# Reading the Grip of a Three-Helix Minibinder on a Mycothiol-Dependent Isomerase Domain

The target is the metal-binding domain of a mycothiol-dependent maleylpyruvate isomerase from Nocardia, a protein family that works with mycothiol, a small thiol made by actinobacteria. The binder is a 73-residue minibinder with three helices. It sits on a patch built from target helices, the loops between them and the edge of a strand. Both the structures and the verdicts here are computed: each change is judged from a modelled complex and the scores of its interface, and nothing is measured in a laboratory.

Target sequence: MEITVLEELSRTWGERVAALTPEQWATPTRLPGWTVQDLVAHMAPDDQVLHFLRGQQVQAPTVTSSSQWLRRFNEPGGPAHTLADDVAAGAQQAAAVGAETLVRYFAEFGPAMIAEFRSAAPDAGLTHPILGTVSFQAIADTTTVEATVHLLDLIDAIGGAPVPPAGLRRTAEILAAVADPVDFIEAATGRSQARVLPVMR

Starting binder sequence: GLSDLSKKELSEFLDFTENKFGKIGRLWIIAMKKALEEGDEESEKRLKALVKAFENQFGDFVEEELKEFRKKR

The two are predicted to dock like this:
């Protein structure tokens, strides 16, 4: 499948992580309670991501877009809200492997993950523990959103080069599609004062 | 397989292996733990489906972790 945007983001993450100084790893982010090391660990690919992507495929997955994924995760009472503490604890646990290991994870498993997406049919599916069944397209696009949003969190904490423009554009497209389209359009054109944001935590 | 474990053994395995799974695998662990804790008929059906799907998705990794669990108890 076409994966150019996610590939560029993956390279950007690997390069940024490899260049982090000891002081930068320890820097607090705008995510309460998260250091840069926690943020990096949350984003780091590992061999378990490869196990997931190489898992038994299913036909006709029910979640076929990142906007569907994000809408279900971020609706009131959804997993983005109910699992937030577990996600934070998981990032801290993953950070315990240490900065040198995290750098190696991006360098080794980043390209391997991209290769799996490139070889996959975008409409083939995998089982997801919360969403039921998800397509490779939905997984790749949701990873693109996560990579972009958290790269912005990293830049907020320690500065550096901007997010690749293609990543910003694709992520903005996906996030706009999470909102109700009439509500979004009226708010964006100034025809309504309705609050349609945020659409993601 | 994991389907051979009692609920108690499964709960112990999930605790044993929780910090050995990364982001996506940990989400599976959390979902199975929640279903175990709720314990009603619908949660038991969900748990069975989750366990089967987890084995299918993570095959050899689960098998390796289960061997280590049985050694260390």
């Amino acid at each position: 499948m076409e994966i150019t945007v996610l590939e560029e983001l993956s390279r950007t993450w690997g390069e940024r992580v490899a260049a982090l100084t000891p002081e930068q790893w320890a820097t607090p982010t705008r995510l309460p309670g998260w250091t840069v090391q926690d943020l990096v660990a949350h984003m780091a690919p590992d061999d378990q991501v490869l196990h997931f992507l190489r898992g038994q495929q299913v036909q006709a997955p029910t979640v076929t877009s990142s906007s569907q994924w994000l809408r279900r995760f971020n609706e009131p009472g959804g997993p983005a809200h109910t699992l937030a503490d577990d996600v934070a604890a998981g990032a801290q646990q993953a950070a315990a492997v240490g900065a040198e290991t995290l750098v190696r994870y991006f360098a080794e498993f980043g390209p391997a993950m991209i290769a799996e997406f490139r070889s996959a049919a975008p409409d083939a599916g995998l089982t997801h523990p919360i969403l039921g069944t998800v397509s490779f397209q939905a997984i790749a696009d949701t990873t693109t959103v996560e990579a972009t949003v958290h790269l912005l969190d990293l830049i907020d904490a320690i500065g550096g080069a901007p997010v690749p423009p293609a990543g910003l554009r694709r992520t903005a497209e996906i996030l706009a599609a999470v909102a109700d389209p009439v509500d979004f359009i009226e708010a964006a054109t100034g025809r309504s004062q309705a609050r349609v944001l945020p659409v993601m935590r | 397989g994991l389907s051979d474990l009692s609920k108690k053994e499964l709960s112990e395995f999930l605790d044993f292996t929780e910090n050995k799974f990364g982001k996506i695998g940990r989400l599976w662990i959390i979902a199975m733990k929640k279903a175990l804790e709720e314990g009603d008929e619908e949660s038991e059906k969900r748990l069975k489906a989750l366990v089967k799907a987890f084995e299918n998705q993570f095959g050899d990794f689960v098998e390796e972790e289960l061997k280590e669990f049985r050694k260390k108890r």

The target patch has a polar side, with Q48, D86 and Q93, and a greasier side, with F52, T127 and P129. H51 lies between Q48 and F52 in sequence. In the starting binder, the end of helix 1 and the loop after it face Q48 and Q93. Helix 2 runs past G90, D86 and P129, while helix 3 lays F58 and F61 against Q48 and H51. Each candidate below changes the current parent, the best design so far.

## The end of helix 1 and the first loop

How would E18I/K20H change the binder's engagement with the target? It is predicted to strengthen engagement, so this candidate becomes the parent. Both positions are in helix 1. E18 only grazes the target's Q93, and I18 has no lasting contact. K20 makes a backbone hydrogen bond to the target's Q48, whereas H20 merely brushes it. Binder R26 also loses its hydrogen bond to Q93, and binder F58 its contact with F52. The contacts therefore don't explain the gain, and the two changes can't be separated.

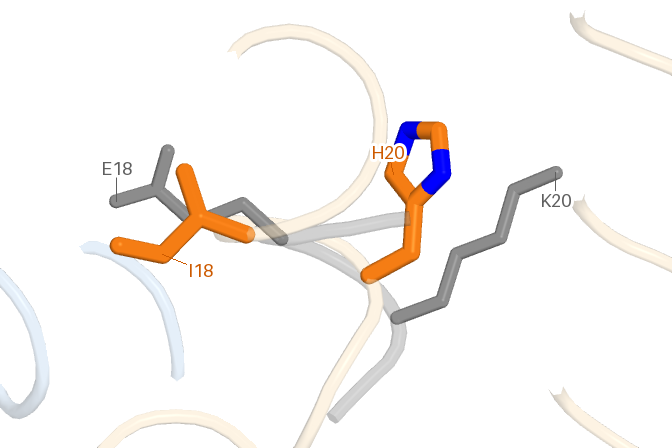
E18I and K20H in close-up, with old side chains gray, new ones orange and target residues blue wherever drawn, though none is close enough to appear here. Here and below, any dashes link polar atoms that lie close in one sampled model; the discussion ignores those that don't recur across predictions.

How would binding to the target shift if the binder took on F21H/R26Q? It would probably weaken, by the prediction, and the parent stays. In the loop, F21 rests against the target's Q48; H21 does too, and adds a hydrogen bond. In helix 2, R26 covers the target's G90, while Q26 only skims G90 and Q93. Glutamine is shorter and uncharged, which may cost some cover there, but the pair doesn't show which change matters more.

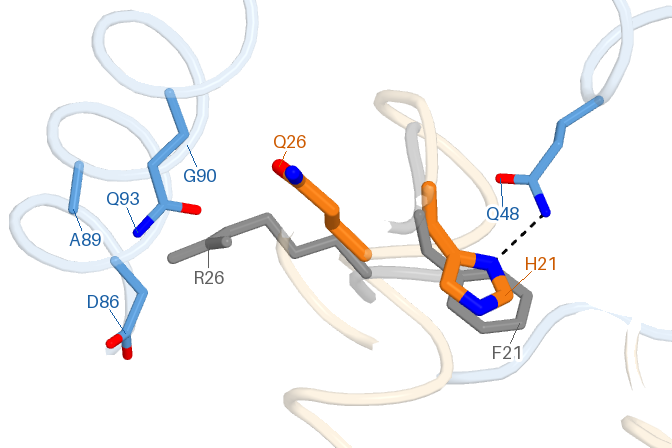
F21H and R26Q beside the target's Q48, D86, A89, G90 and Q93.

## Helix 3 and the loop around P129

What's the effect of R46P/L50V on binding to the target? Negative, according to the model, so the parent is kept. Both residues belong to helix 3. Neither R46 nor P46 holds on to the target. L50 lies against the target's P129, and V50 loses that contact. Valine's smaller side chain is a plausible reason, though P46 may contribute as well.

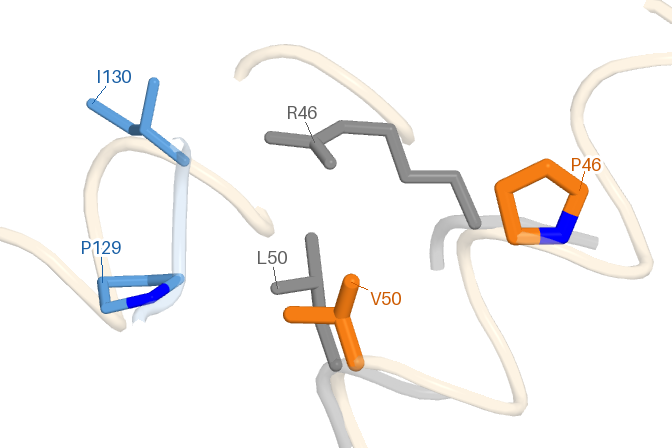
R46P and L50V near the target's P129 and I130.

After F21L/F61W, is predicted binding to the target going down? Yes, it goes down, and the parent remains. L21 in the loop still rests on the target's Q48, and W61 in helix 3 still covers Q48 and H51, just as F61 does. Binder Q57 even gains a hydrogen bond to the backbone of T127, and binder F58 leans on F52 again. On contacts alone this candidate looks sound, so they leave the loss unexplained.

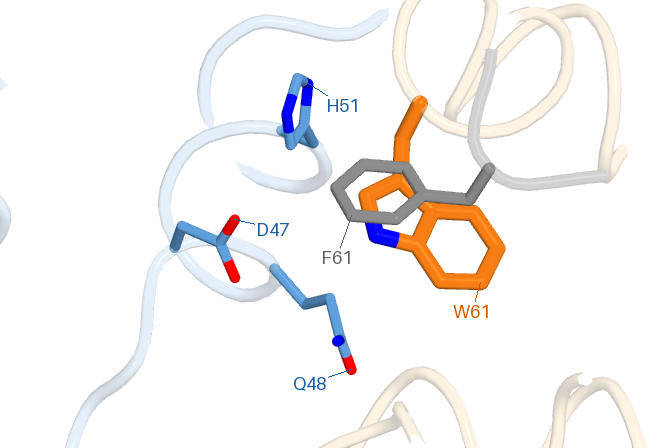
F61W against the target's D47, Q48 and H51.

## Helix 2 and the loop before it

What is the expected affinity change for the A31V variant? None to speak of, so the parent carries on unchanged. A31 sits in helix 2 and just grazes the target's P129. V31 is larger and settles against I130 instead. The extra greasy contact seems too small to register in the prediction.

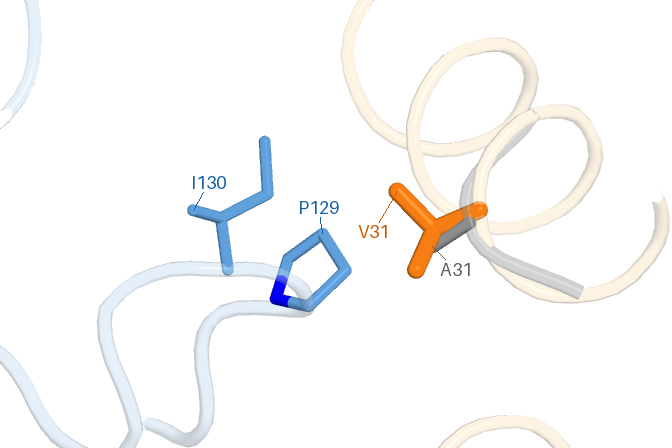
A31V beside the target's P129 and I130.

Is N19Y/K23R a help, a hindrance, or neither for binding the target? A hindrance, the prediction says, and the parent stays. N19, in helix 1, lies against the target's Q93, and so does Y19. In the loop, K23 contacts H42 and hydrogen-bonds to its backbone; R23 keeps both and adds a second hydrogen bond to H42. Nothing visible is lost, so the contacts don't account for the result.

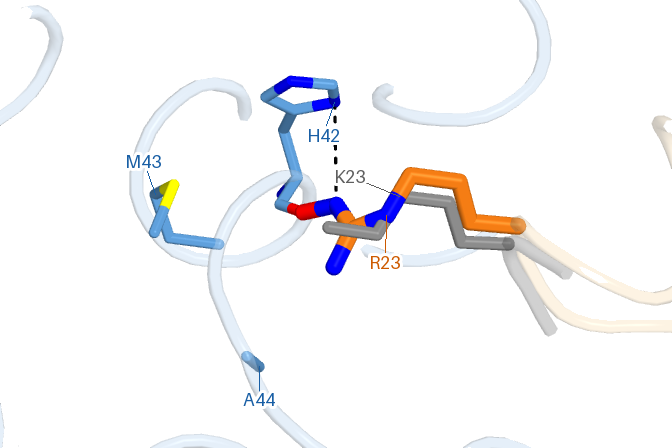
K23R near the target's H42, M43 and A44.

## The middle and end of helix 3

How would Q57F change the binder's engagement with the target? It is predicted to strengthen it by a large margin, and F57 joins the parent. Q57 touches the target's F52 and hydrogen-bonds to the backbone of H51 and F52. F57 gives up those bonds but spreads over F52, G55, L126 and T127, and its neighbor F58 now rests on F52 too. Since this is a single change, the predicted gain belongs to it. A likely reason is that a large aromatic side chain suits this mostly greasy surface better than a polar amide.

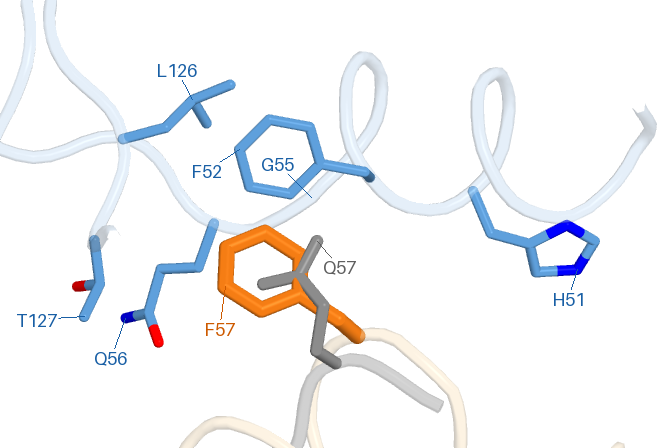
Q57F among the target's H51, F52, G55, Q56, L126 and T127.

How would binding shift if the binder took on N56M/F57M? It would likely weaken, and the predicted drop is large, so the parent keeps N56 and F57. M56 does gain contact with the target's Q56, which N56 only grazes. But M57 holds on to F52 alone, losing G55, L126 and T127, though its backbone now bonds to H51. Binder F58 moves from F52 to H51, and binder F61 loses D47 and Q48. Methionine is greasy but not aromatic, and it may not replace the ring's broad contact; the pairing leaves some doubt.

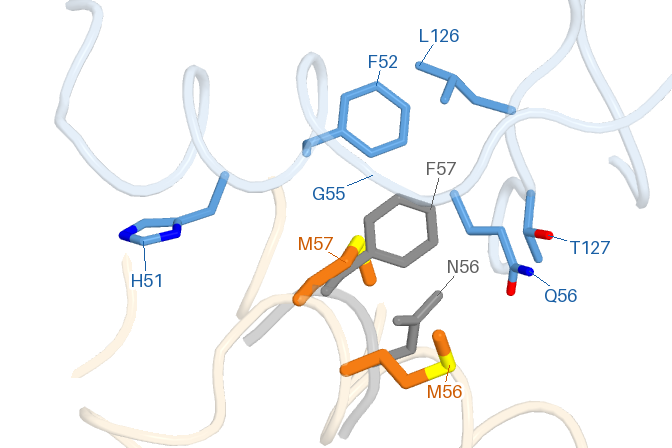
N56M and F57M near the target's H51, F52, G55, Q56, L126 and T127.

What's the effect of A53M/F61H on binding? Negative, and strongly so in the prediction; the parent stands. M53 rests on the target's T127, where A53 only brushes it. F61 covers the target's D47, Q48 and H51, but H61 keeps no lasting hold on any of them, and binder F58 loses F52. Histidine is smaller and more polar than phenylalanine, which may explain the lost cover, although M53 can't be cleared of blame.

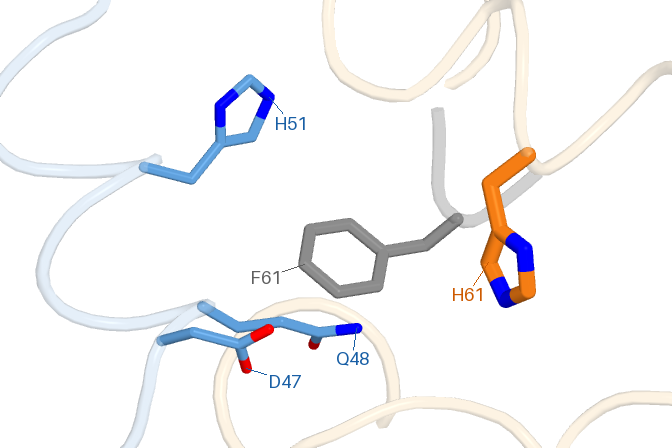
F61H beside the target's D47, Q48 and H51.

## Where helices 2 and 3 meet P129

After L27E/L50F, is predicted binding going down? Yes, it goes down, and by a lot, so the parent is unchanged. In helix 2, L27 rests on the target's P129 and I130; in helix 3, L50 also meets P129. With E27 and F50, the model no longer places the binder reliably, so their new contacts can't be read. Putting a charge where a greasy leucine meets proline and isoleucine is a reasonable suspect, but F50 changes at the same time.

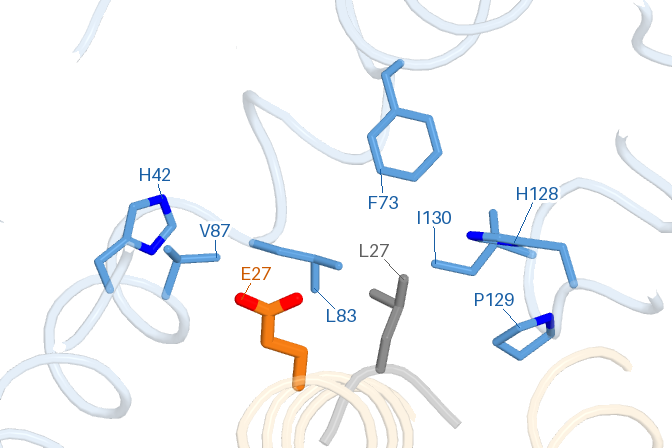
L27E near the target's H42, F73, L83, V87, H128, P129 and I130.

What is the expected affinity change for the N19L/L50V variant? A decrease, and the parent stays. L19 keeps the contact with the target's Q93 and adds a backbone hydrogen bond to it. V50 only skims P129, where L50 has firm contact. Elsewhere, binder F58 trades F52 for H51 and binder F61 loses D47 and Q48, while I24 and A53 gain contacts with Q48 and T127. The smaller valine may again reach P129 less well, yet the pair doesn't settle L19's share.

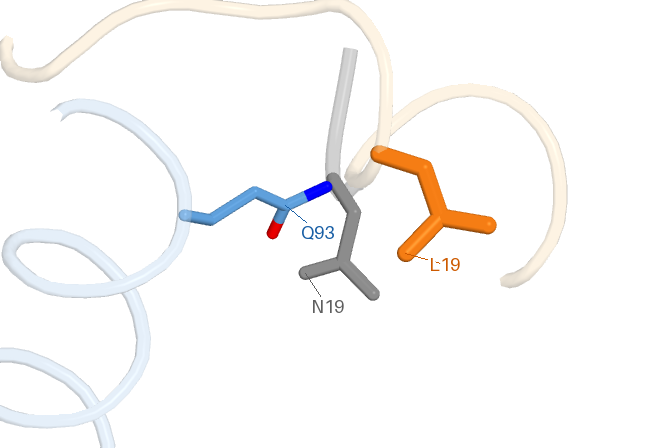
N19L against the target's Q93.

## Across the patch, from the loop to F61

Is K23G/F61L a help, a hindrance, or neither? Neither, really, in the prediction, so the parent is kept. G23 loses the loop lysine's contact with the target's H42 and its salt bridge to E146. In helix 3, L61 lets go of D47 but still covers Q48 and H51. Meanwhile, H20 regains a backbone hydrogen bond to Q48, and I24 reaches H128 and P129, though W28 loses H128. The gains may offset the losses.

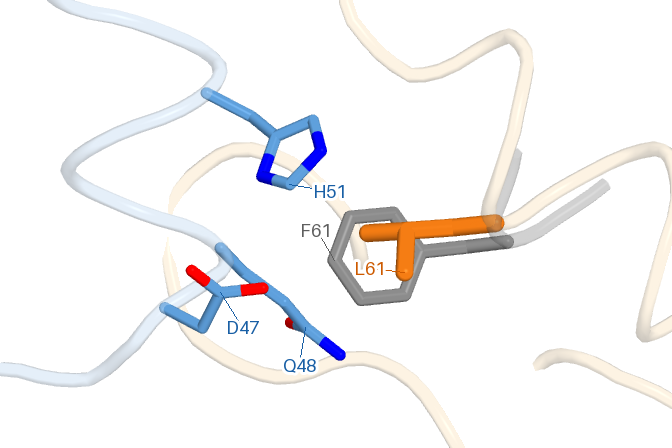
F61L beside the target's D47, Q48 and H51.

How would F21G change the binder's engagement? It is predicted to weaken it, and F21 stays in the parent. F21's side chain rests on the target's Q48; G21 has only a backbone hydrogen bond to Q48. Binder K23 gains hydrogen bonds to the backbone of A41 and A44, but I24 loses F52, R26 loses G90, and G22's backbone bond moves from Q48 to Q93. This is a single change, so the loss traces to removing the phenylalanine, probably because glycine has no side chain to cover the surface.

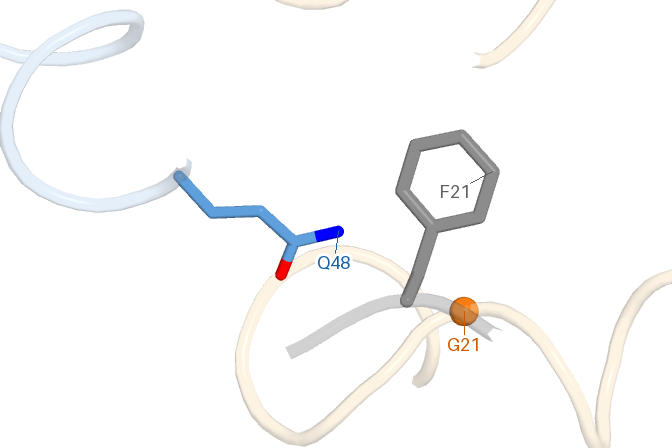
F21G next to the target's Q48.

How would binding shift if the binder took on A31H/F57Y? It would probably not shift, and the parent remains. H31 swaps P129 for the target's L83 and I130. Y57 keeps all of F57's contacts, with F52, G55, L126 and T127, and adds hydrogen bonds to the backbone of Q56 and T127. Tyrosine keeps the aromatic ring, which fits the steady result, but the added bonds bring no predicted benefit in this pair.

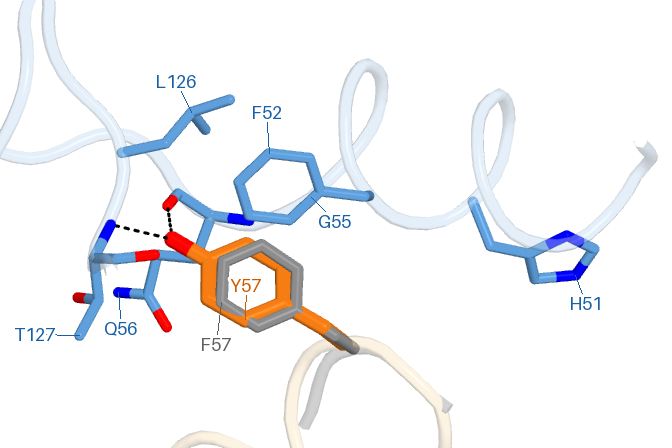
F57Y among the target's H51, F52, G55, Q56, L126 and T127.

What's the effect of G22T/A31E on binding? Positive, by the prediction, and the candidate becomes the parent. In the loop, G22 offers a backbone hydrogen bond to the target's Q48. T22 keeps it and adds side-chain hydrogen bonds to D46 and Q48. In helix 2, E31 rests on P129 and I130, where A31 meets P129 alone. H20 also bonds to Q48 through its backbone, and K23 to the backbone of A41 and A44. Threonine's polar side chain plausibly suits this polar spot, but E31 may share the credit.

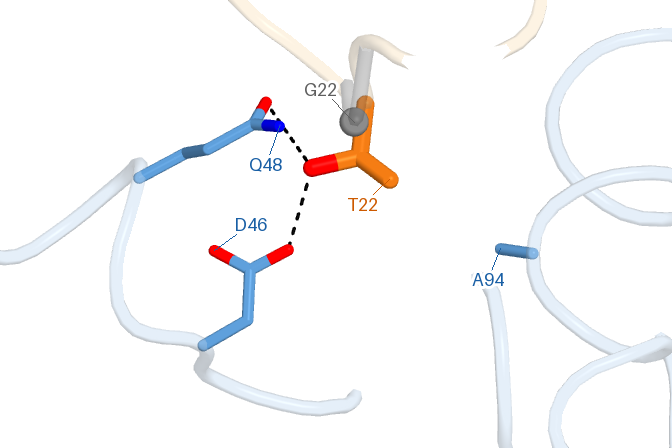
G22T near the target's D46, Q48 and A94.

This last parent is the best design overall, predicted to be far better than the start. It carries E18I, K20H, G22T, A31E and Q57F.

Final binder sequence: GLSDLSKKELSEFLDFTINHFTKIGRLWIIEMKKALEEGDEESEKRLKALVKAFENFFGDFVEEELKEFRKKR

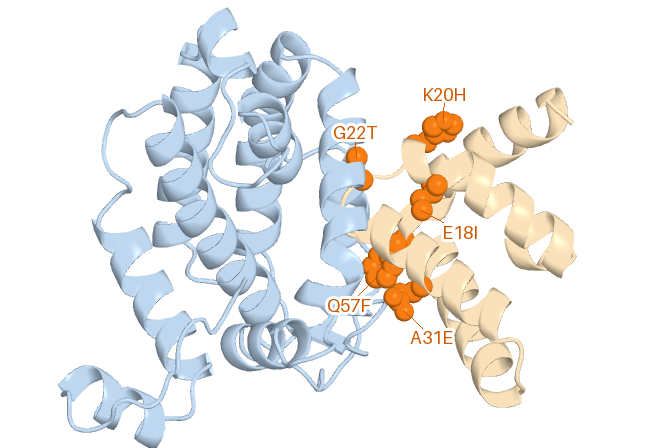
The whole final complex, with the target pale blue, the binder pale orange and the side chains that differ from the start shown as orange spheres.

## What this target wants from a binder

The predictions favor an aromatic residue at binder position 57, over the target's F52, G55, L126 and T127. Phenylalanine clearly beats glutamine there, tyrosine holds level in a pair, and methionine falls far behind in another. At 61, facing Q48 and H51, a greasy side chain looks useful: leucine holds level in a pair, while histidine appears in a much weaker one. Tryptophan's pair also loses, so bulk alone is no guarantee.

Near P129, leucine is the safest choice at 50, since both valine pairs and the phenylalanine pair lose. Keeping leucine at 27 also looks wise, and a charge there is best avoided. Position 31 is more forgiving: valine and histidine make little difference, and glutamate appears in a winning pair.

On the polar side, phenylalanine at 21 is worth keeping, as glycine alone weakens predicted binding. Threonine at 22 is promising for D46 and Q48, though it is tested only alongside E31. N19 and R26 are best left alone for now, with the evidence coming only from pairs. The broader lesson is that extra contacts don't guarantee a better prediction; the clearest gain comes from matching a broad aromatic side chain to a greasy surface.